# Side-chain recognition between a minibinder and a DM13 domain

The target was a DM13 domain-containing protein from Cloeon dipterum, possibly one domain of it: MGEWQIASGGSVPDNAFRAGSDGNPVYVIKAWHEGDLLPGKLASGSAYVPYGGAEIKKDDYEVLLGSNYSWVGHHPSAPLPGNVVPGGQTASGETLYIAHVSIDGVDVIGKFHPSNGKAYIPYFGKELHYENYEILVRN

The starting design was a 67-residue minibinder with three helices: QEEEEEEDQEEFIELFKEMKKEMNKSEFYKLLDEVMKEMRRRSGGKYSLKAIVKFMRKKFKKFLKKR

This is the structural model for those sequences.
């Protein structure tokens, strides 16, 4: 079971799951935006979620806690692992999952949207999309 | 939501790699901030990867000439 802690203003709770690095620690967050609960990243004091073609900054979010997680390779035609971590949901109630890609050695966290068949990640003001990515599972 | 072509994403990322070879972190983020401010002013915050790449390449060329 994943545990989440409410946080704000770029703060990082004790025991936050360290999901990767961009030269500094990168954390997994989820945040409400336009009726969606979206997975995203907390990096260098700012939380971001992918939405509508853009990287959206959020001042209020929840941070994933613990250390009993791992990344596994995934693509849209593969079944979801039984131990996949849910990361949020669309306004219509579709579950979103926590996705990761590495870009030039930088770890970036976003969402996997099953019905769209894509992962979406926030990157320098934009929402980028991928069909090959990793998803978060609980050990 | 409107999705941009994978080619445009690849060019966006590749340009960052090219610039990092010639610029330190401070120079890179200063240029990126200038481009993003300009794109926000012109488009009200909605802009394509092609537009960003076009402006970044222009700024990058100017940076190289002054170096």
């Amino acid at each position: 079971m994943g545990e989440w802690q409410i946080a704000s203003g770029g703060s990082v709770p004790d025991n936050a799951f360290r999901a990767g690095s961009d030269g500094n620690p990168v954390y997994v967050i989820k945040a409400w935006h336009e009726g969606d609960l979206l997975p995203g990243k907390l990096a260098s004091g700012s939380a971001y979620v992918p939405y509508g073609g853009a990287e959206i900054k959020k001042d209020d979010y929840e941070v994933l806690l613990g250390s009993n997680y791992s990344w596994v390779g995934h693509h849209p035609s593969a079944p979801l692992p039984g131990n996949v971590v849910p990361g949020g949901q669309t306004a219509s109630g579709e579950t979103l999952y926590i996705a990761h890609v590495s870009i030039d050695g930088v770890d970036v966290i976003g969402k996997f949207h099953p019905s769209n068949g894509k992962a979406y990640i926030p990157y320098f003001g934009k929402e980028l999309h991928y069909e090959n990515y990793e998803i978060l599972v609980r050990n | 939501q409107e999705e941009e072509e994978e080619e445009d994403q690849e060019e966006f990322i590749e340009l960052f790699k090219e610039m990092k070879k010639e610029m330190n972190k401070s120079e890179f983020y200063k240029l990126l901030d200038e481009v993003m401010k300009e794109m926000r002013r012109r488009s009200g915050g909605k802009y394509s990867l092609k537009a960003i790449v076009k402006f970044m390449r222009k700024k990058f060329k100017k940076f190289l000439k002054k170096r």

The site lay mainly on target strands, at I103, V106, K118, Y120, Y123, G125, K126, L128, H129 and Y130, with D104 and F124 in loops. It offered greasy surfaces, charged groups and backbone hydrogen-bond partners. Below, residues numbered above 100 belong to the target, and the rest to the binder unless stated otherwise.

All structures and changes in binding described here were computed, not measured. Each variant was built on, and compared with, the best design so far, called the current lead.

## F16I and I52A

F16 in helix 1 lay against target Y123 and F124, and I52 in helix 3 against K126. Replacing both gave a predicted gain, and this variant became the current lead. I16 retained F124, A52 had no lasting contact, and the N-terminal loop rearranged. Large side chains seemed unnecessary at these positions, although the contacts did not explain the gain.

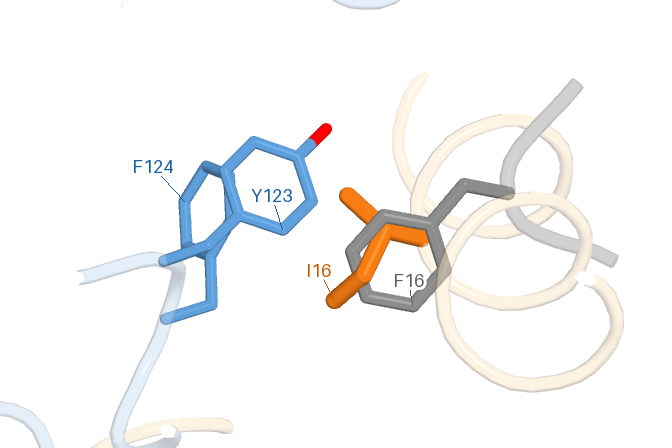
F16I beside target Y123 and F124, with the old side chain gray, the new one orange and target residues blue. In every panel, a dashed line is a polar contact in that particular model; the text goes by what most predictions agree on, which may be fewer bonds.

## E5D, Q9F and Y29M

E5 in the N-terminal loop hydrogen-bonded to target H129, Q9 in helix 1 touched L128 and bonded to the H129 backbone, and Y29 in helix 2 met F124. The variant greatly underperformed in silico and could not be placed reliably on the target. Phenylalanine cannot make glutamine's side-chain hydrogen bond, one possible cause among the three changes.

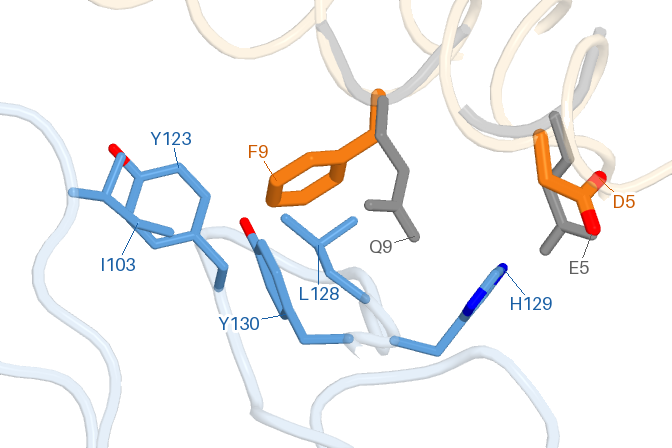
Q9F and E5D laid onto the earlier pose, near target L128, H129 and Y130.

## K17R

K17 in helix 1 rested against target D104 and formed a salt bridge with it. With arginine there, computed binding went up, and the mutation was kept. R17 preserved the bridge, and its broad guanidinium group may have paired better with the carboxylate.

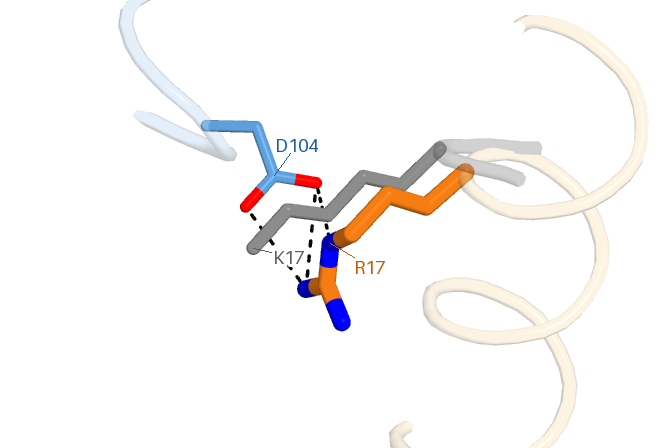
K17R beside target D104.

## K20F and Y29W

K20 in helix 1 and Y29 both touched target F124. Predicted affinity was about the same after the double mutation, so the current lead stood. Both new rings met F124, suggesting that extra aromatic bulk was tolerated there but added little.

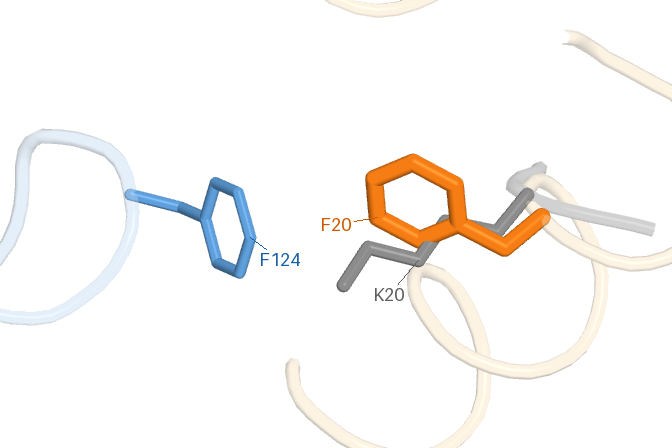
K20F beside target F124.

## Q9E, Y47L and L49I

Q9 bonded to the target H129 backbone, loop residue Y47 lay along K126 and held it by a backbone hydrogen bond, and L49 in helix 3 covered K126 and L128. The result was a large predicted loss. E9 still bonded to H129 but no longer to its backbone, L47 kept only the backbone bond, and I49 lost L128. Any of these could have contributed.

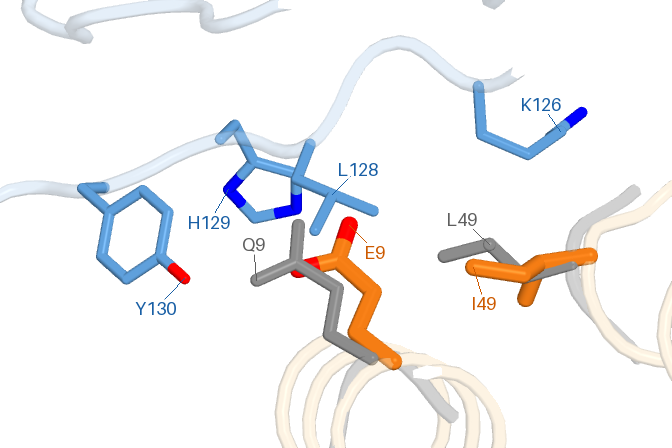
Q9E and L49I near target K126, L128, H129 and Y130.

## Y29F and L49E

Y29 sat against target F124, and L49 against K126 and L128. This variant was expected to be a much weaker binder. F29 kept its contact and E49 formed a salt bridge with K126, but the packing at 49 vanished, as did the hold of Y47 on K126. An ion pair was probably a poor exchange for nonpolar cover over the lysine's stem.

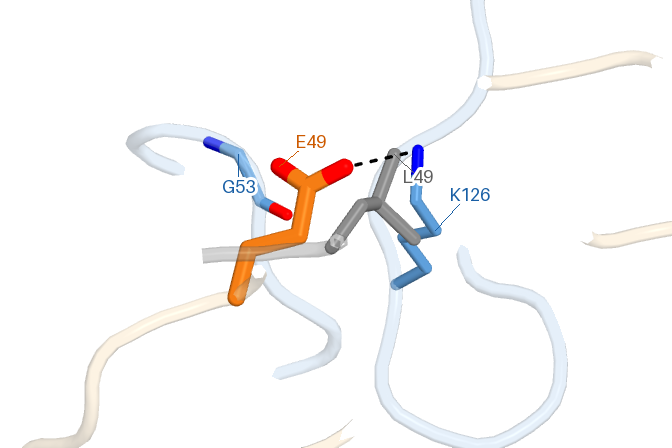
L49E near target G53 and K126, with the old binder laid onto the new pose.

## M36L and A51E

M36 in helix 2 touched target G125, while A51 in helix 3 had no regular partner. Predicted affinity was higher, and both mutations were carried forward. L36 only grazed G125 and E51 made no lasting contact, but E4 now formed a salt bridge with K126 and a backbone bond with H129. The benefit may therefore have been indirect.

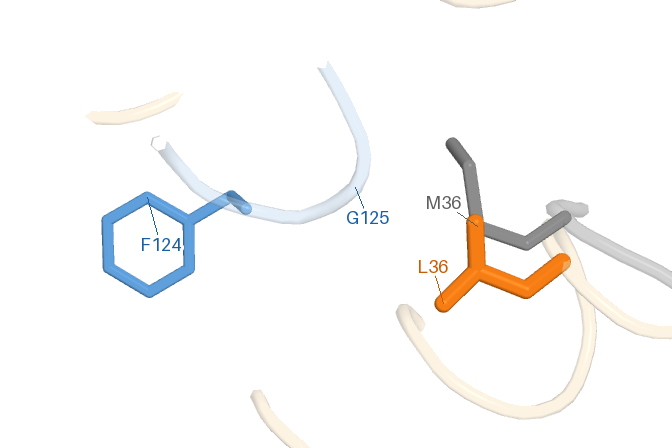
M36L beside target F124 and G125.

## F12Y, L32I and S48T

F12 in helix 1 contacted target Y123, F124 and K126, L32 in helix 2 met F124, and loop residue S48 brushed K126. The triple mutant outperformed the current lead in silico and replaced it. Y12 hydrogen-bonded to the F124 backbone, I32 and T48 kept their predecessors' contacts, and I16 and L36 gained packing on Y123 and F124, respectively. The fit around F124 may have improved, though no single mutation could be credited.

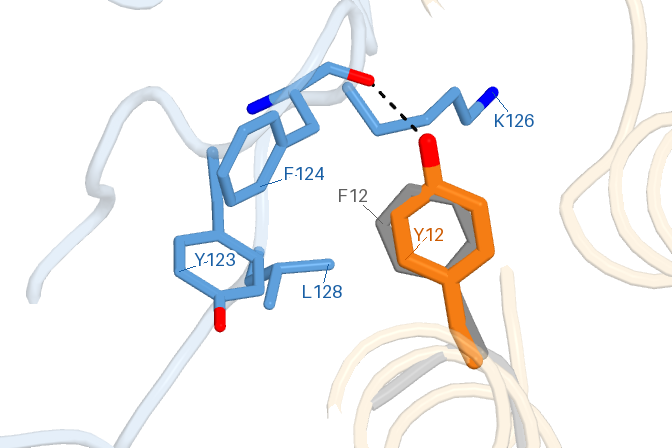
F12Y among target Y123, F124, K126 and L128.

## Q1N and E2S

Neither Q1 nor E2, at the binder's N-terminus, had a persistent target contact. Computed binding went down when they were replaced. The new residues also had none, but E4 lost its links to K126 and H129, and Q9 lost a hydrogen bond to H129. The tip may have helped position the rest of the loop.

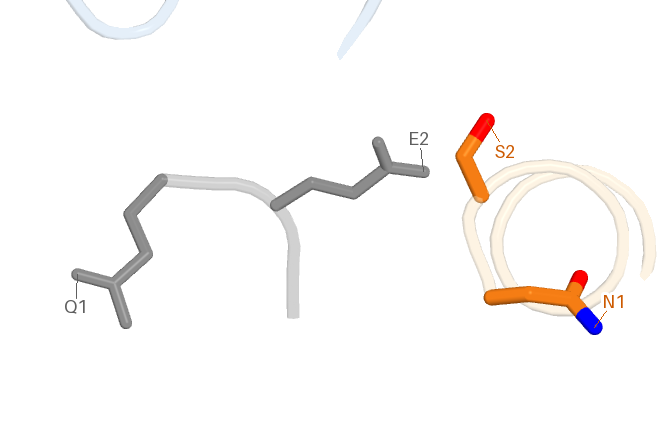
E2S and Q1N, with the old binder laid onto the new pose and no target residue close enough to draw.

## Q1K, E2D and Y47R

Q1 and E2 lacked regular partners, whereas Y47 lay along target K126. This combination brought a large predicted loss. D2 gained a salt bridge with K118, but E4 again lost its links. R47 kept the backbone bond while putting a positive charge close to K126, where it was probably repelled.

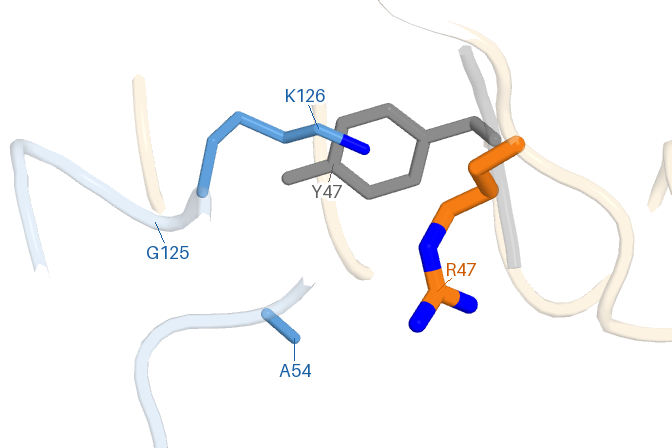
Y47R near target A54, G125 and K126.

## Y12D and L36Y

Y12 touched target Y123 and K126 and bonded to the F124 backbone, while L36 covered F124 and G125. Predicted affinity was far lower, and no dependable pose emerged. Trading a central ring for a small charged group may have been costly, as may the added bulk at 36.

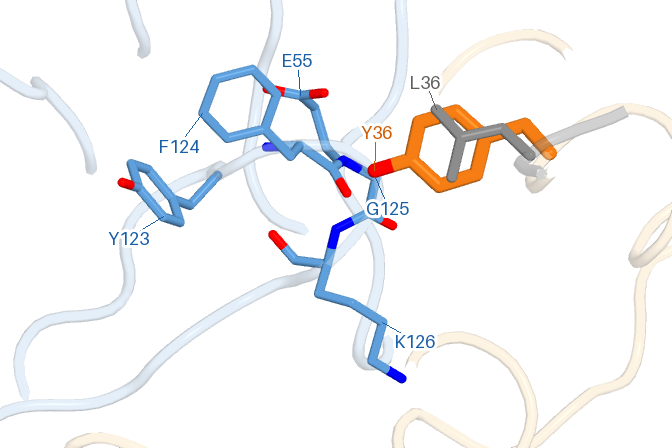
L36Y laid onto the earlier pose, near target Y123, F124, G125 and K126.

## L36Y

Here only L36, the cover for target F124 and G125, was changed. The variant underperformed in silico. Y36 held no lasting contact, suggesting that the ring did not fit where leucine had. This loss was smaller than that of the preceding pair, which implied an additional cost from Y12D.

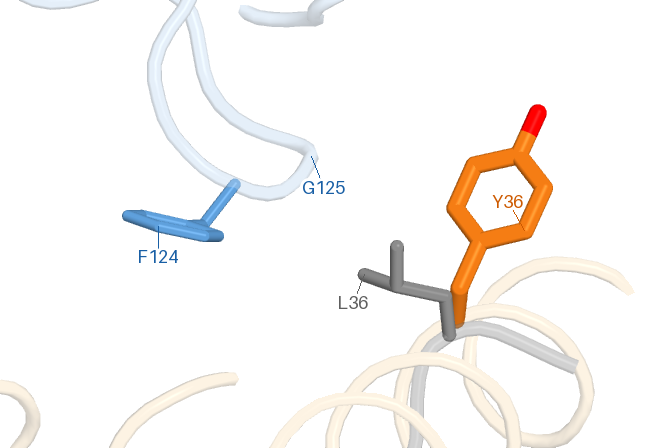
L36Y beside target F124 and G125.

## Y12F and M39L

Y12 lay against target Y123 and K126 with its bond to the F124 backbone, and M39 in helix 2 had no regular partner. The variant was expected to be a stronger binder and became the current lead. The restored F12 packed against F124, K126 and L128, so the tyrosine's hydrogen bond appeared dispensable. L39 made no lasting target contact but could have acted through the binder's fold.

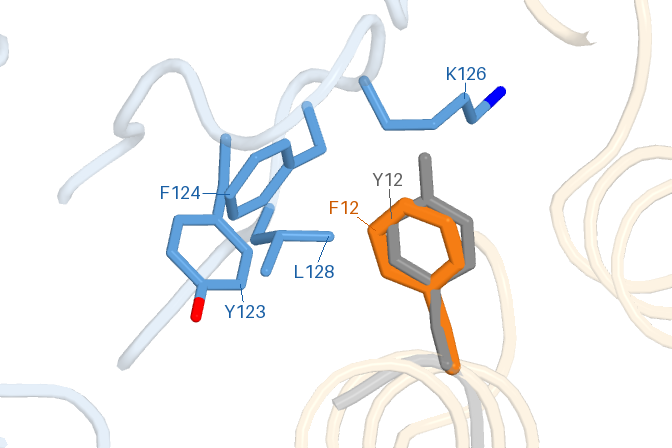
Y12F among target Y123, F124, K126 and L128.

## I13A and Y47F

I13 in helix 1 contacted target I103 and L128, and Y47 contacted K126. Computed binding went down sharply. F47 preserved both the packing and the backbone bond, whereas A13 merely brushed D104. Uncovering the I103 and L128 patch was the likelier cause, though neither mutation was tested alone.

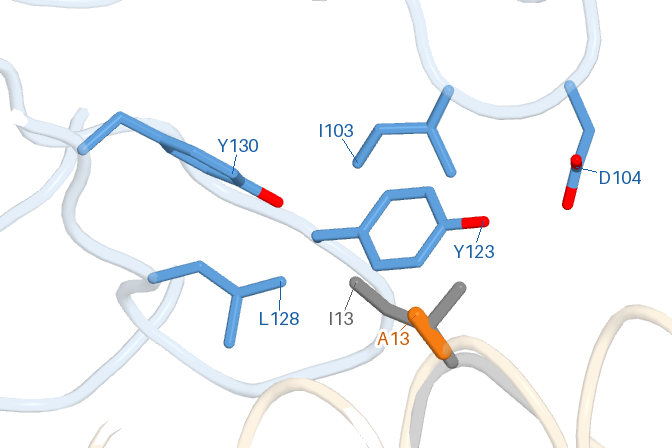
I13A near target I103, D104, Y123, L128 and Y130.

## E4L and F28H

E4 was linked to target K126 and H129, and F28 in helix 2 lay against F124. A large predicted loss followed. H28 still met F124, but L4 let go of the target and neighboring E3 lost K118 and Y120. Removing the acid probably unmoored the loop, although the more polar ring at 28 may also have mattered.

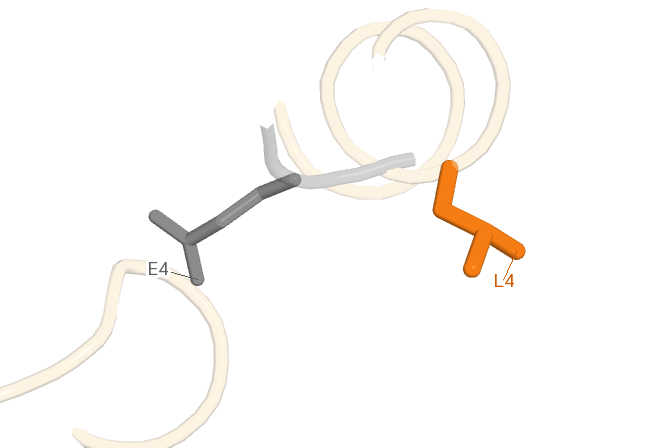
E4L, with the old binder laid onto the new pose and no target residue close enough to draw.

## K37E

K37 in helix 2 had no persistent target contact. Reversing its charge left predicted affinity essentially unchanged, and the mutation was not kept. E37 found no partner either, consistent with a position outside the interface.

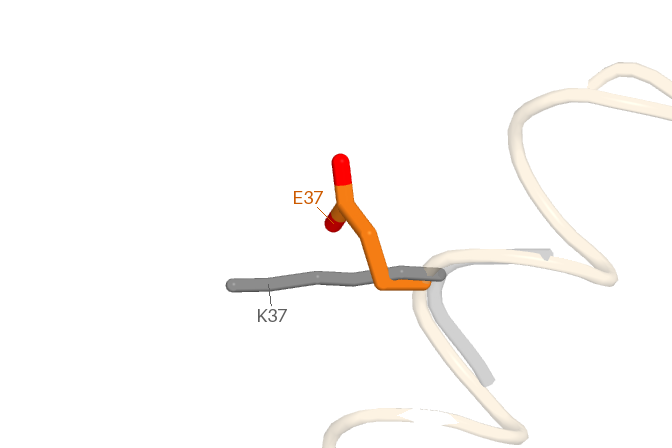
K37E, with no target residue close enough to draw.

## I13V and K20R

I13 covered target I103 and L128, while K20 skimmed V106, Y123 and F124. The variant performed about as well as the current lead in silico and did not replace it. V13 touched the patch only lightly, and R20 remained peripheral. A small branched side chain apparently sufficed at 13 in this pairing.

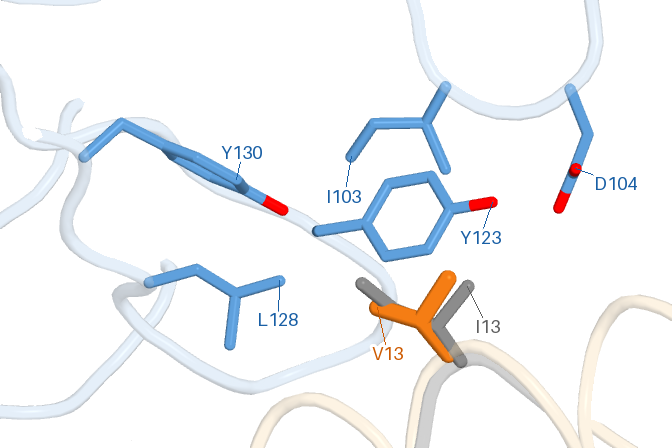
I13V near target I103, D104, Y123, L128 and Y130.

## K20V and L36Y

K20 lightly touched target V106, Y123 and F124, and L36 rested on F124 and G125. Predicted affinity was much lower. Neither new residue held a contact, and I16 lost Y123. L36Y had already been unfavorable alone, and valine may have added to the cost, though the current lead had changed since that test.

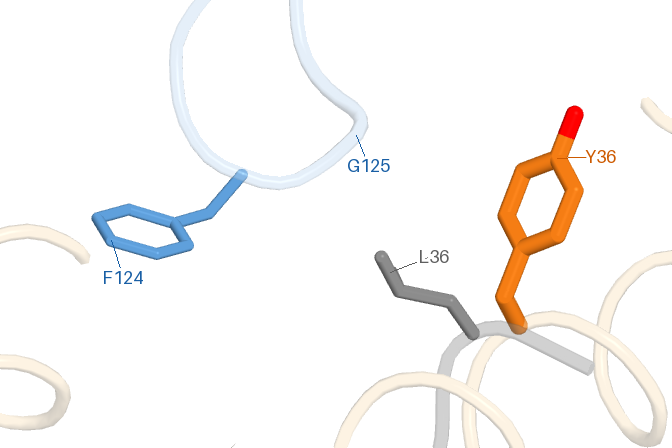
L36Y beside target F124 and G125.

## The final design

The best design overall was the one produced by Y12F and M39L: QEEEEEEDQEEFIELIREMKKEMNKSEFYKLIDEVLKELRRRSGGKYTLKEAVKFMRKKFKKFLKKR

It carried F16I, K17R, L32I, M36L, M39L, S48T, A51E and I52A. It was expected to be a far stronger binder than the starting design, and its interface was predicted with confidence.

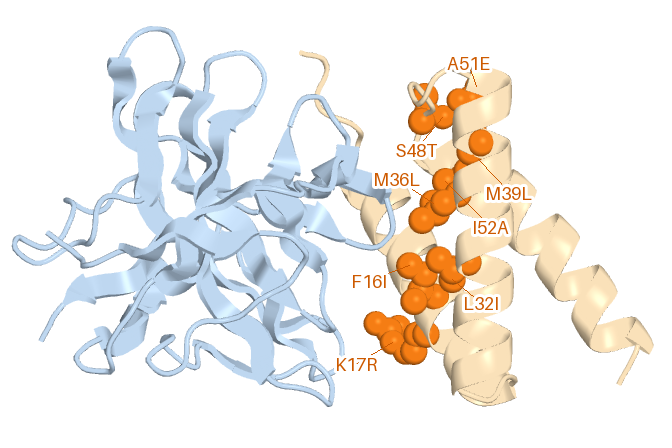
The final complex, with the target pale blue, the binder pale orange and side chains that differ from the start as orange spheres.

## What this target wants from a binder

The predictions favored a nonpolar collar around target F124, built from binder F12, I16, F28, Y29, I32 and L36. Position 12 suited an aromatic ring, and 36 suited leucine over tyrosine. A branched aliphatic residue at 13 covered I103 and L128, while Y47 and L49 enclosed K126, with 47 adding a backbone hydrogen bond.

Around this core, they favored arginine at 17 for target D104, glutamine at 9 for the H129 backbone, and an acidic N-terminal loop, with E3 at K118 and Y120 and E4 at K126 and H129.

The changes to avoid were tyrosine at 36 and, on evidence from combined mutations only, charge at 12, 47 or 49, alanine at 13, replacement of E4 or Q9, and alteration of the N-terminal tip. New salt bridges did not rescue predicted binding in variants that gave up packing on K126.